Side chains of a minibinder against bile acid 7-alpha dehydratase

The surface of bile acid 7-alpha dehydratase that this binder covers includes a strand running from arginine through tyrosine and alanine, a neighboring helix with serines and aliphatic residues, and further strands and loops that mix hydrophobic and acidic groups. The enzyme comes from Pseudomonadota, and the minibinder has 75 residues. Every structure and every verdict on binding here is computed rather than measured.

Target sequence: MDDTTRTLHEYEQIRQLKYRYFRAVDTHDWALLADCLTEDCDARLYGGRYAYDGRDAFVSSLRALIGKPTFLTMHHGHHPELTLVSSDHACGVWFLEDHAINLEDNYLLHGTAFYDDQYVKRDGVWRIHATRHERLFETVTSPIPPSFTLTANRFAPGAHHAAGSPETAS

Starting binder: MLTEEEVAEKFEKLLEEKFQKKIDELKDNLTPEMKKYFEELKEKARKTYEEKYKKEGILTDEEVLNIVRVPIQVS

The two are predicted to dock like this:
Amino acid sequence: MDDTTRTLHEYEQIRQLKYRYFRAVDTHDWALLADCLTEDCDARLYGGRYAYDGRDAFVSSLRALIGKPTFLTMHHGHHPELTLVSSDHACGVWFLEDHAINLEDNYLLHGTAFYDDQYVKRDGVWRIHATRHERLFETVTSPIPPSFTLTANRFAPGAHHAAGSPETAS
Amino acid sequence: MLTEEEVAEKFEKLLEEKFQKKIDELKDNLTPEMKKYFEELKEKARKTYEEKYKKEGILTDEEVLNIVRVPIQVS
């Protein structure tokens, strides 16, 4: 495998890592999220408003902030600019478009940000070693308008009933 | 009908209860940066309450709830 092909393979592994990170957050899969991160990962969200030293602190706090079934997110990471710094260190800049629906606090959020990530390869596996994001802009609609209807929610108490079963209670 | 003092008391109670609930949910995950952010959000809500009261007088329950509903932006 030539150096160009090897580099592209490393970039694809890093892209797949970040895709798993987004899926973990949006599906509330905290074990998958933890597996995306090094133990000593640091995170700085909203320019440091949410700041964490270490994987366990980061995952625990995200679970507490957005892990309720009433908090729904969609994270779209796009057009990453990746740099392989060494055989075991890389950087990435990602455009993010995201949506959130917070039913408990009664708001809709839509915004854009850039992630500035550091990745390390340990035992043949790429993980996020540092992640920082900062908003370009963000909008909030509060309260959720009466015209807004949430017609599907995998986290709703009856969601698993919908797979061929009638609604049992209202 | 609630008096001026009763509505102001209700507003402050609801506002503090909202943020205390979030603080309790965070437990050991609460950072100084989050506490600062939460205090900024509460102060913004208090200023909004005061401005609306000055213009319109005693607020309704709905108006109080709308102001207390300060979004805590997380994503």
């Amino acid at each position: 495998m030539d150096d160009t092909t090897r580099t592209l393979h490393e970039y694809e592994q890093i892209r797949q890592l970040k895709y798993r990170y987004f899926r973990a957050v949006d599906t509330h899969d905290w074990a998958l999220l933890a597996d995306c991160l090094t133990e000593d990962c640091d995170a700085r969200l909203y320019g440091g408003r949410y700041a964490y030293d270490g994987r366990d602190a980061f995952v625990s706090s995200l679970r507490a902030l957005i892990g309720k079934p009433t908090f729904l997110t969609m994270h779209h990471g796009h057009h990453p600019e990746l740099t392989l710094v060494s055989s075991d260190h890389a950087c990435g800049v990602w455009f993010l478009e995201d949506h959130a629906i917070n039913l408990e606090d009664n708001y809709l959020l839509h915004g854009t940000a850039f992630y500035d990530d550091q990745y390390v390869k340990r035992d043949g596996v790429w993980r996020i070693h540092a992640t920082r994001h900062e908003r370009l802009f963000e909008t909030v609609t509060s309260p959720i308008p009466p015209s807004f209807t949430l017609t599907a929610n995998r986290f709703a108490p009856g969601a698993h009933h919908a797979a061929g079963s009638p609604e049992t209670a209202s | 009908m609630l008096t001026e003092e009763e509505v102001a008391e209700k507003f402050e109670k609801l506002l503090e209860e909202k943020f205390q609930k979030k603080i309790d949910e965070l437990k050991d995950n609460l950072t100084p940066e989050m506490k600062k952010y939460f205090e900024e959000l509460k102060e913004k809500a208090r200023k909004t309450y005061e401005e609306k009261y000055k213009k319109e007088g005693i607020l309704t329950d709905e108006e109080v709830l709308n102001i207390v509903r300060v979004p805590i932006q997380v994503s």

Each round makes one replacement in the running best, initially the starting binder.

Round 1 changes binder Tyr37 to Leu in helix 2, where the tyrosine lies against target Arg49 and hydrogen bonds to it. Per the model, the replacement probably impairs recognition of the target severely. No reliable binding arrangement emerges. Leucine has neither the flat ring nor the hydroxyl, and either loss could matter beside an arginine.

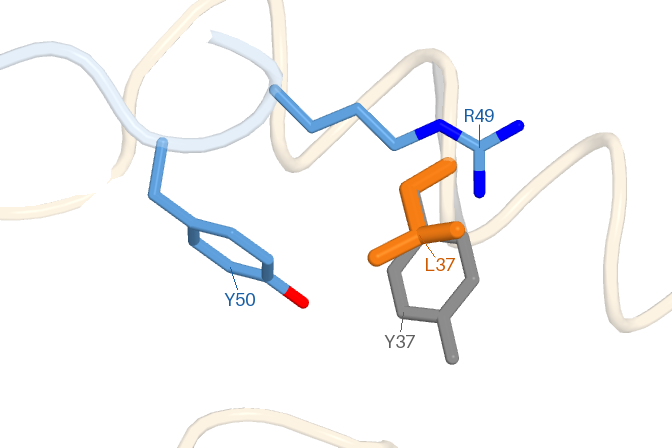
Binder Tyr37 to Leu near target Arg49 and Tyr50, with the old side chain gray, the new one orange and target residues blue. In every panel, a dashed line is a polar contact in that particular model; the discussion ignores those that don't recur across predictions.

Round 2 changes binder Leu26 to Asn in helix 1, where the leucine rests on target Leu65. The modeled complex suggests that this loosens binding relative to the running best. Asn26 only grazes target Tyr52 and Leu65, the binder shifts, and its Asn29 trades a hydrogen bond to target Ser60 for one to Ser61. A polar amide is probably a poor partner for this hydrophobic spot.

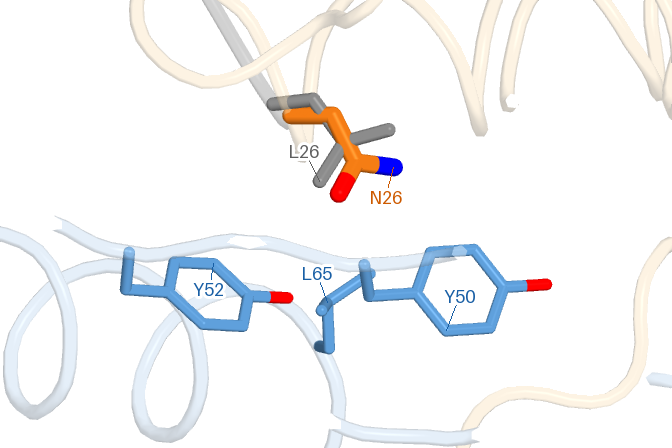
Binder Leu26 to Asn near target Tyr50, Tyr52 and Leu65, with the old binder laid onto the new pose.

Round 3 changes binder Tyr37 to Asn, replacing the ring that meets target Arg49. In terms of predicted binding, the variant is far inferior to the running best. The model cannot place it with confidence. Asparagine can form hydrogen bonds, but likely lacks tyrosine's reach and packing surface.

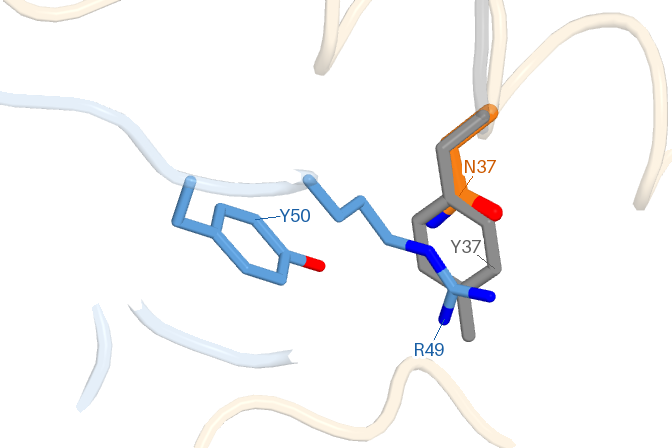
Binder Tyr37 to Asn beside target Arg49 and Tyr50.

Round 4 changes binder Glu25 to Asp in helix 1. The glutamate forms a salt bridge with target Lys68 and lies near the like charge of target Glu104. For this binder, the replacement is predicted to be roughly binding-neutral, and Glu25 stays. Asp25 still pairs with Lys68, so a shorter acid apparently serves as well.

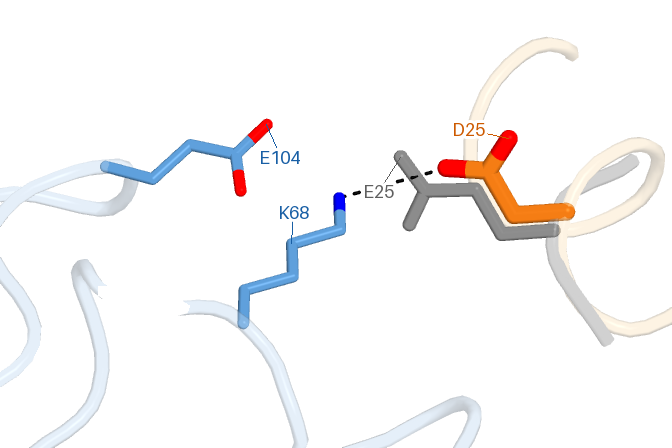
Binder Glu25 to Asp with target Lys68 and Glu104.

Round 5 changes binder Glu33 to Gln in helix 2, where the glutamate leans on target Arg49. Computed scoring places the variant above the running best, and Gln33 is carried forward. It keeps the Arg49 contact and adds target Ala51. The glutamate made no salt bridge there, so a neutral amide may fit against the strand at a lower cost of shedding water.

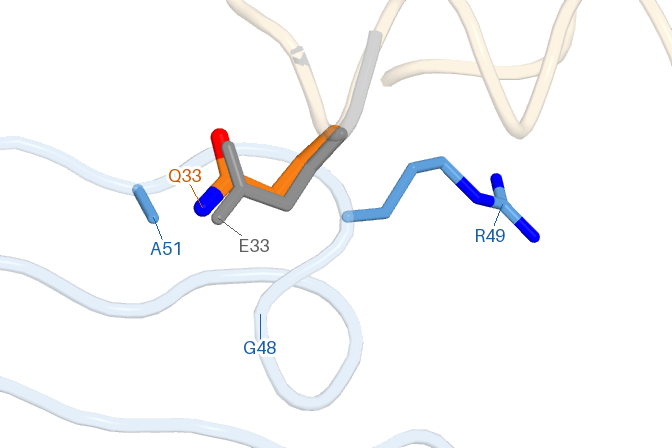
Binder Glu33 to Gln beside target Gly48, Arg49 and Ala51.

Round 6 changes binder Tyr37 to Ser, again at the residue that packs against and hydrogen bonds to target Arg49. Per the model, recognition probably suffers greatly. No trustworthy pose results. Serine retains a hydroxyl, but presumably holds it too close to the backbone to stand in for tyrosine.

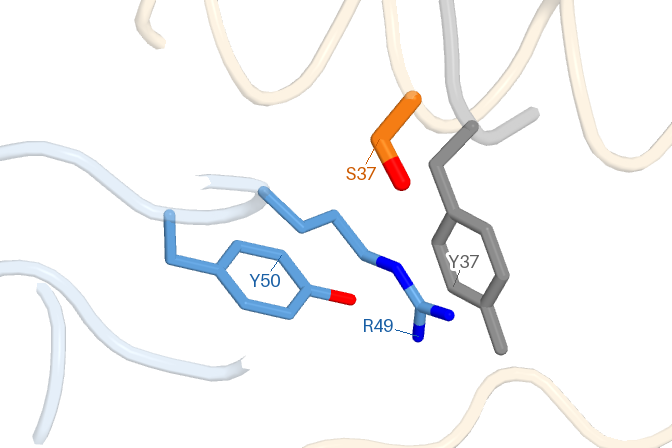
Binder Tyr37 to Ser near target Arg49 and Tyr50.

Round 7 changes binder Gln73 to Val in the C-terminal loop. The glutamine touches target Leu109 and Val140 and hydrogen bonds to Glu138, while its backbone bonds to target Arg49 and Tyr50. The modeled complex suggests essentially unchanged binding, and Gln73 stays. Val73 keeps the backbone bonds and exchanges the other contacts for packing on target Tyr46, while binder Tyr37 loses its hydrogen bond to Arg49. The new packing may offset the losses, and that hydrogen bond alone seems unlikely to explain the need for Tyr37.

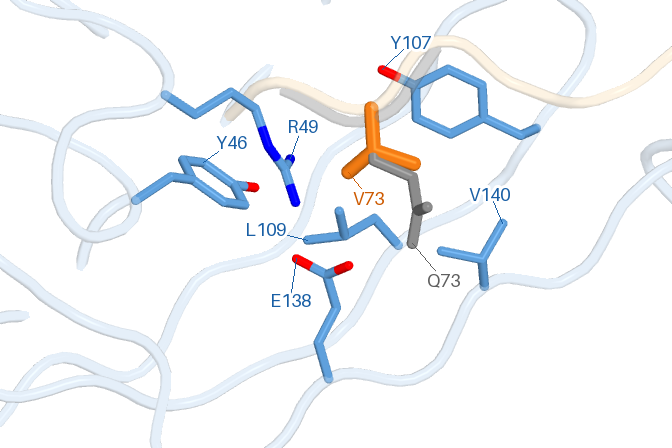
Binder Gln73 to Val among target Tyr46, Arg49, Leu109, Glu138 and Val140.

Round 8 changes binder Pro71 to Val in the same loop, where the proline sits against target Tyr107 and Val140. In terms of modeled binding, this makes the binder far inferior to the running best. Its placement becomes uncertain. Valine is also hydrophobic, which suggests that proline contributes through its ring shape or its restraint of the backbone.

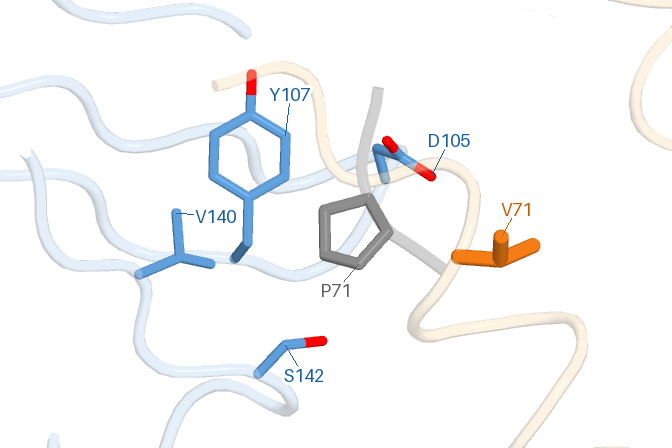
Binder Pro71 to Val near target Tyr107 and Val140, with the variant laid onto the earlier design's pose.

Round 9 changes binder Val74 to Ile. This loop valine nestles among target Tyr50, Ile66 and Phe71, with a backbone hydrogen bond to target Tyr107. The replacement is predicted to help binding, and Ile74 joins the running best. It retains the three packing partners and reaches target Leu65, although binder Ser75 loses contact with target Leu109. The extra carbon probably fills the hydrophobic pocket more fully.

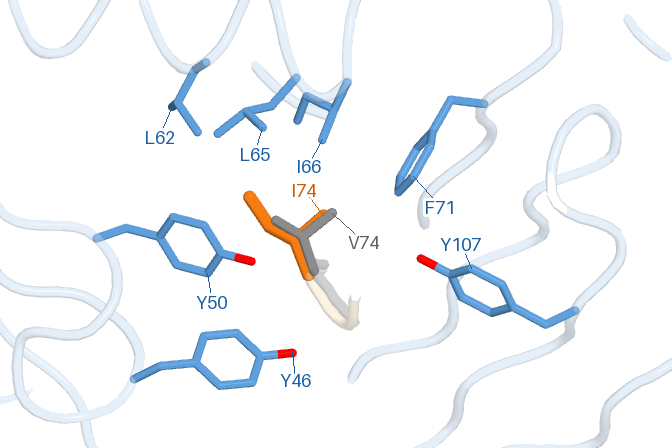
Binder Val74 to Ile among target Tyr50, Leu65, Ile66 and Phe71.

Round 10 changes binder Arg69 to Leu in helix 3, where the arginine touches target Pro143. Computed scoring places it about level with the running best, so Arg69 stays. Leu69 also touches Pro143, suggesting that this contact needs no charge. Binder Lys18 gains a salt bridge to target Asp105, and binder Ile72 and Ile74 gain backbone bonds to target Asp105 and Tyr107, respectively. The contacts do not explain why these gains bring no benefit.

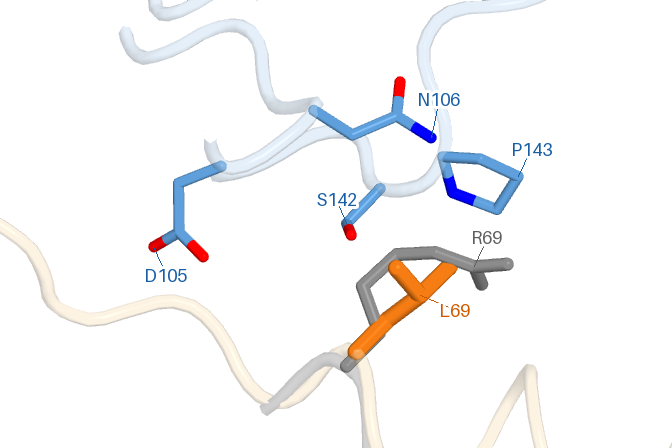
Binder Arg69 to Leu near target Asp105, Asn106, Ser142 and Pro143.

Round 11 changes binder Pro71 to Ala, removing the ring that rests on target Tyr107 and Val140. Per the model, this probably impairs recognition sharply. No dependable complex is found. Like valine, alanine frees the backbone, so the loop may lose a shape that suits the target.

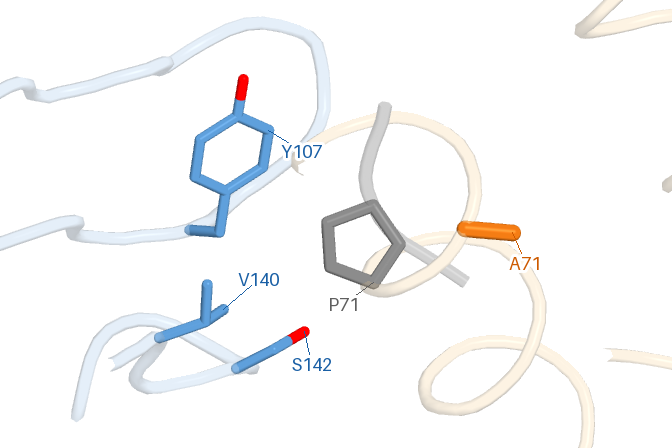
Binder Pro71 to Ala beside target Tyr107, Val140 and Ser142.

Round 12 changes binder Ser75 to Pro at the chain's end. The serine hydrogen bonds to target Asp98 and, through its backbone, to Tyr46. The modeled complex suggests much looser binding than for the running best. Pro75 contacts target Leu45, Tyr50 and Leu62 but makes neither bond, and binder Gln73 loses its bonds to target Arg49 and Glu138. Proline has no hydroxyl or backbone NH to donate, and its packing apparently cannot compensate.

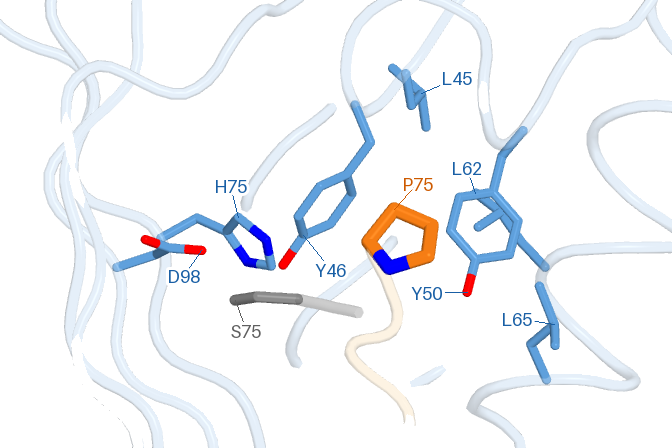
Binder Ser75 to Pro among target Leu45, Tyr46, Tyr50, Leu62 and Asp98.

Round 13 changes binder Tyr37 to Met. The tyrosine now lies against both target Arg49 and Tyr50 and hydrogen bonds to the former. In predicted binding, the variant is far inferior to the running best. The model settles on no convincing pose. A long, flexible side chain does not suffice either, pointing to the aromatic ring as the likely requirement.

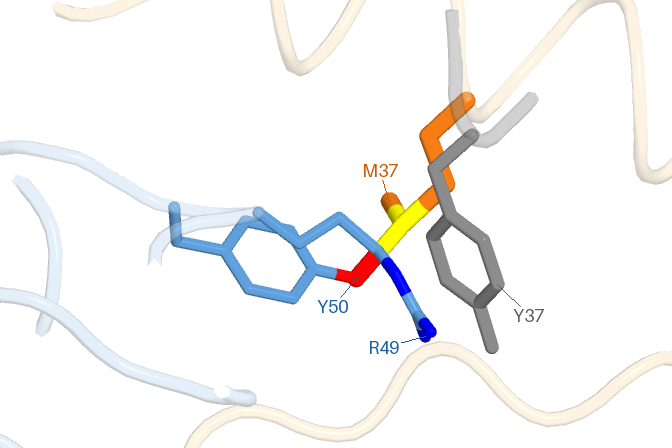
Binder Tyr37 to Met with target Arg49 and Tyr50.

Round 14 changes binder Gln73 to Arg, at the residue that hydrogen bonds to target Glu138 and touches Leu109 and Val140. For this binder, the replacement is expected to help binding, and Arg73 is kept. It forms a salt bridge with Glu138, retaining the Val140 contact and the backbone bonds to target Arg49 and Tyr50. The charge pair probably outweighs repulsion from nearby Arg49. The extra contacts of round 10 also appear, though they brought no net gain there.

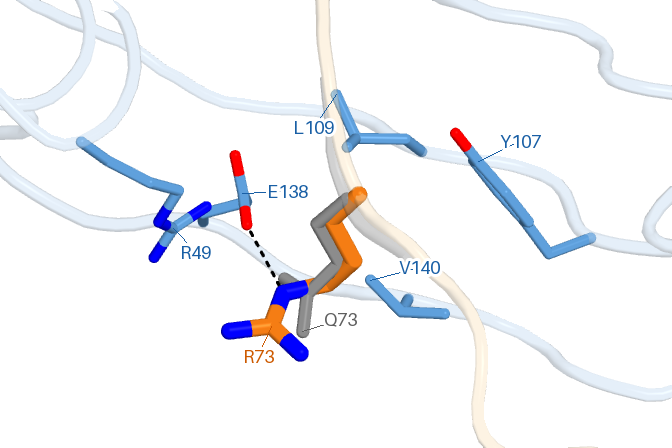
Binder Gln73 to Arg near target Arg49, Leu109, Glu138 and Val140.

Round 15 changes binder Glu25 to Leu, removing the charge that pairs with target Lys68 and neighbors target Glu104. Computed scoring places it far below the running best. Leu25 merely brushes target Ala64, and binder Asn29 loses contacts along that helix, despite new ones made by binder Leu26 and Arg69. Since aspartate is tolerated, the salt bridge probably matters more than relief from the like charge.

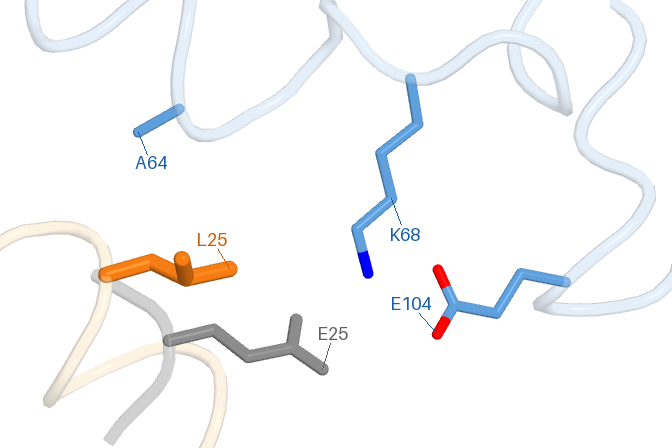
Binder Glu25 to Leu near target Ala64, Lys68 and Glu104.

Round 16 changes binder Ser75 to Pro, now alongside Arg73. The serine bonds to target Tyr46 and Asp98 and touches Leu109. Per the model, the replacement probably impairs recognition. Pro75 lies against target Leu45, Tyr46 and Tyr50, while binder Arg73 loses its backbone bond to target Arg49 and binder Ile74 its contact with Tyr50. Missing hydrogen bond donors are again the likely cause.

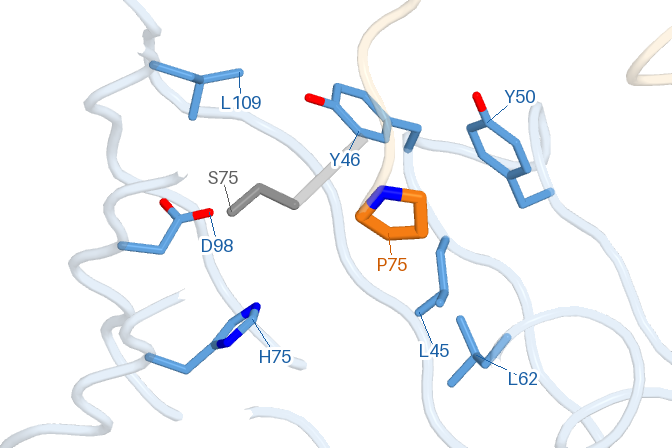
Binder Ser75 to Pro with target Leu45, Tyr46, Tyr50, Asp98 and Leu109.

The overall best is the design from round 14, combining Glu33 to Gln, Val74 to Ile and Gln73 to Arg. Its predicted binding is far better than that of the start, and its interface is modeled with confidence.

Final binder: MLTEEEVAEKFEKLLEEKFQKKIDELKDNLTPQMKKYFEELKEKARKTYEEKYKKEGILTDEEVLNIVRVPIRIS

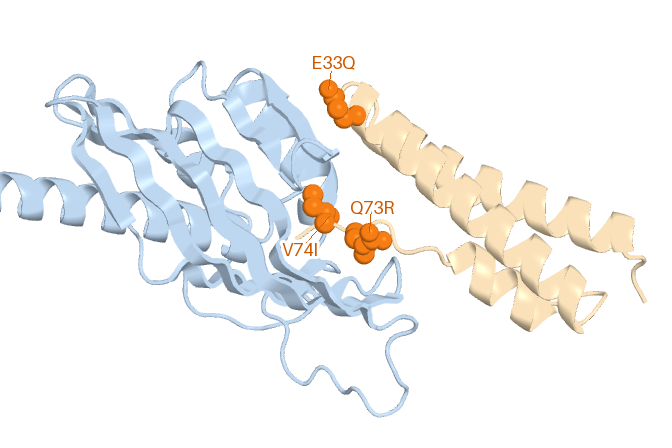
The final complex, with the target pale blue, the binder pale orange and side chains that differ from the start as orange spheres.

The predictions favor a binder whose C-terminal loop makes backbone hydrogen bonds to the target and presents four side chains: proline at 71 against target Tyr107 and Val140, arginine at 73 opposite target Glu138, isoleucine at 74 in the target pocket of Tyr50, Leu65, Ile66 and Phe71, and serine at 75 bonding to target Asp98. On the binder's helices, they favor an acid at 25 for target Lys68, a hydrophobic leucine at 26 for target Leu65, a neutral amide at 33 by target Arg49 and Ala51, and tyrosine at 37 against target Arg49 and Tyr50. Binder position 69 accepts arginine or leucine. The predictions argue against nonaromatic substitutes for Tyr37, giving up Pro71, removing the charge at 25, a small polar residue at 26, and proline at 75.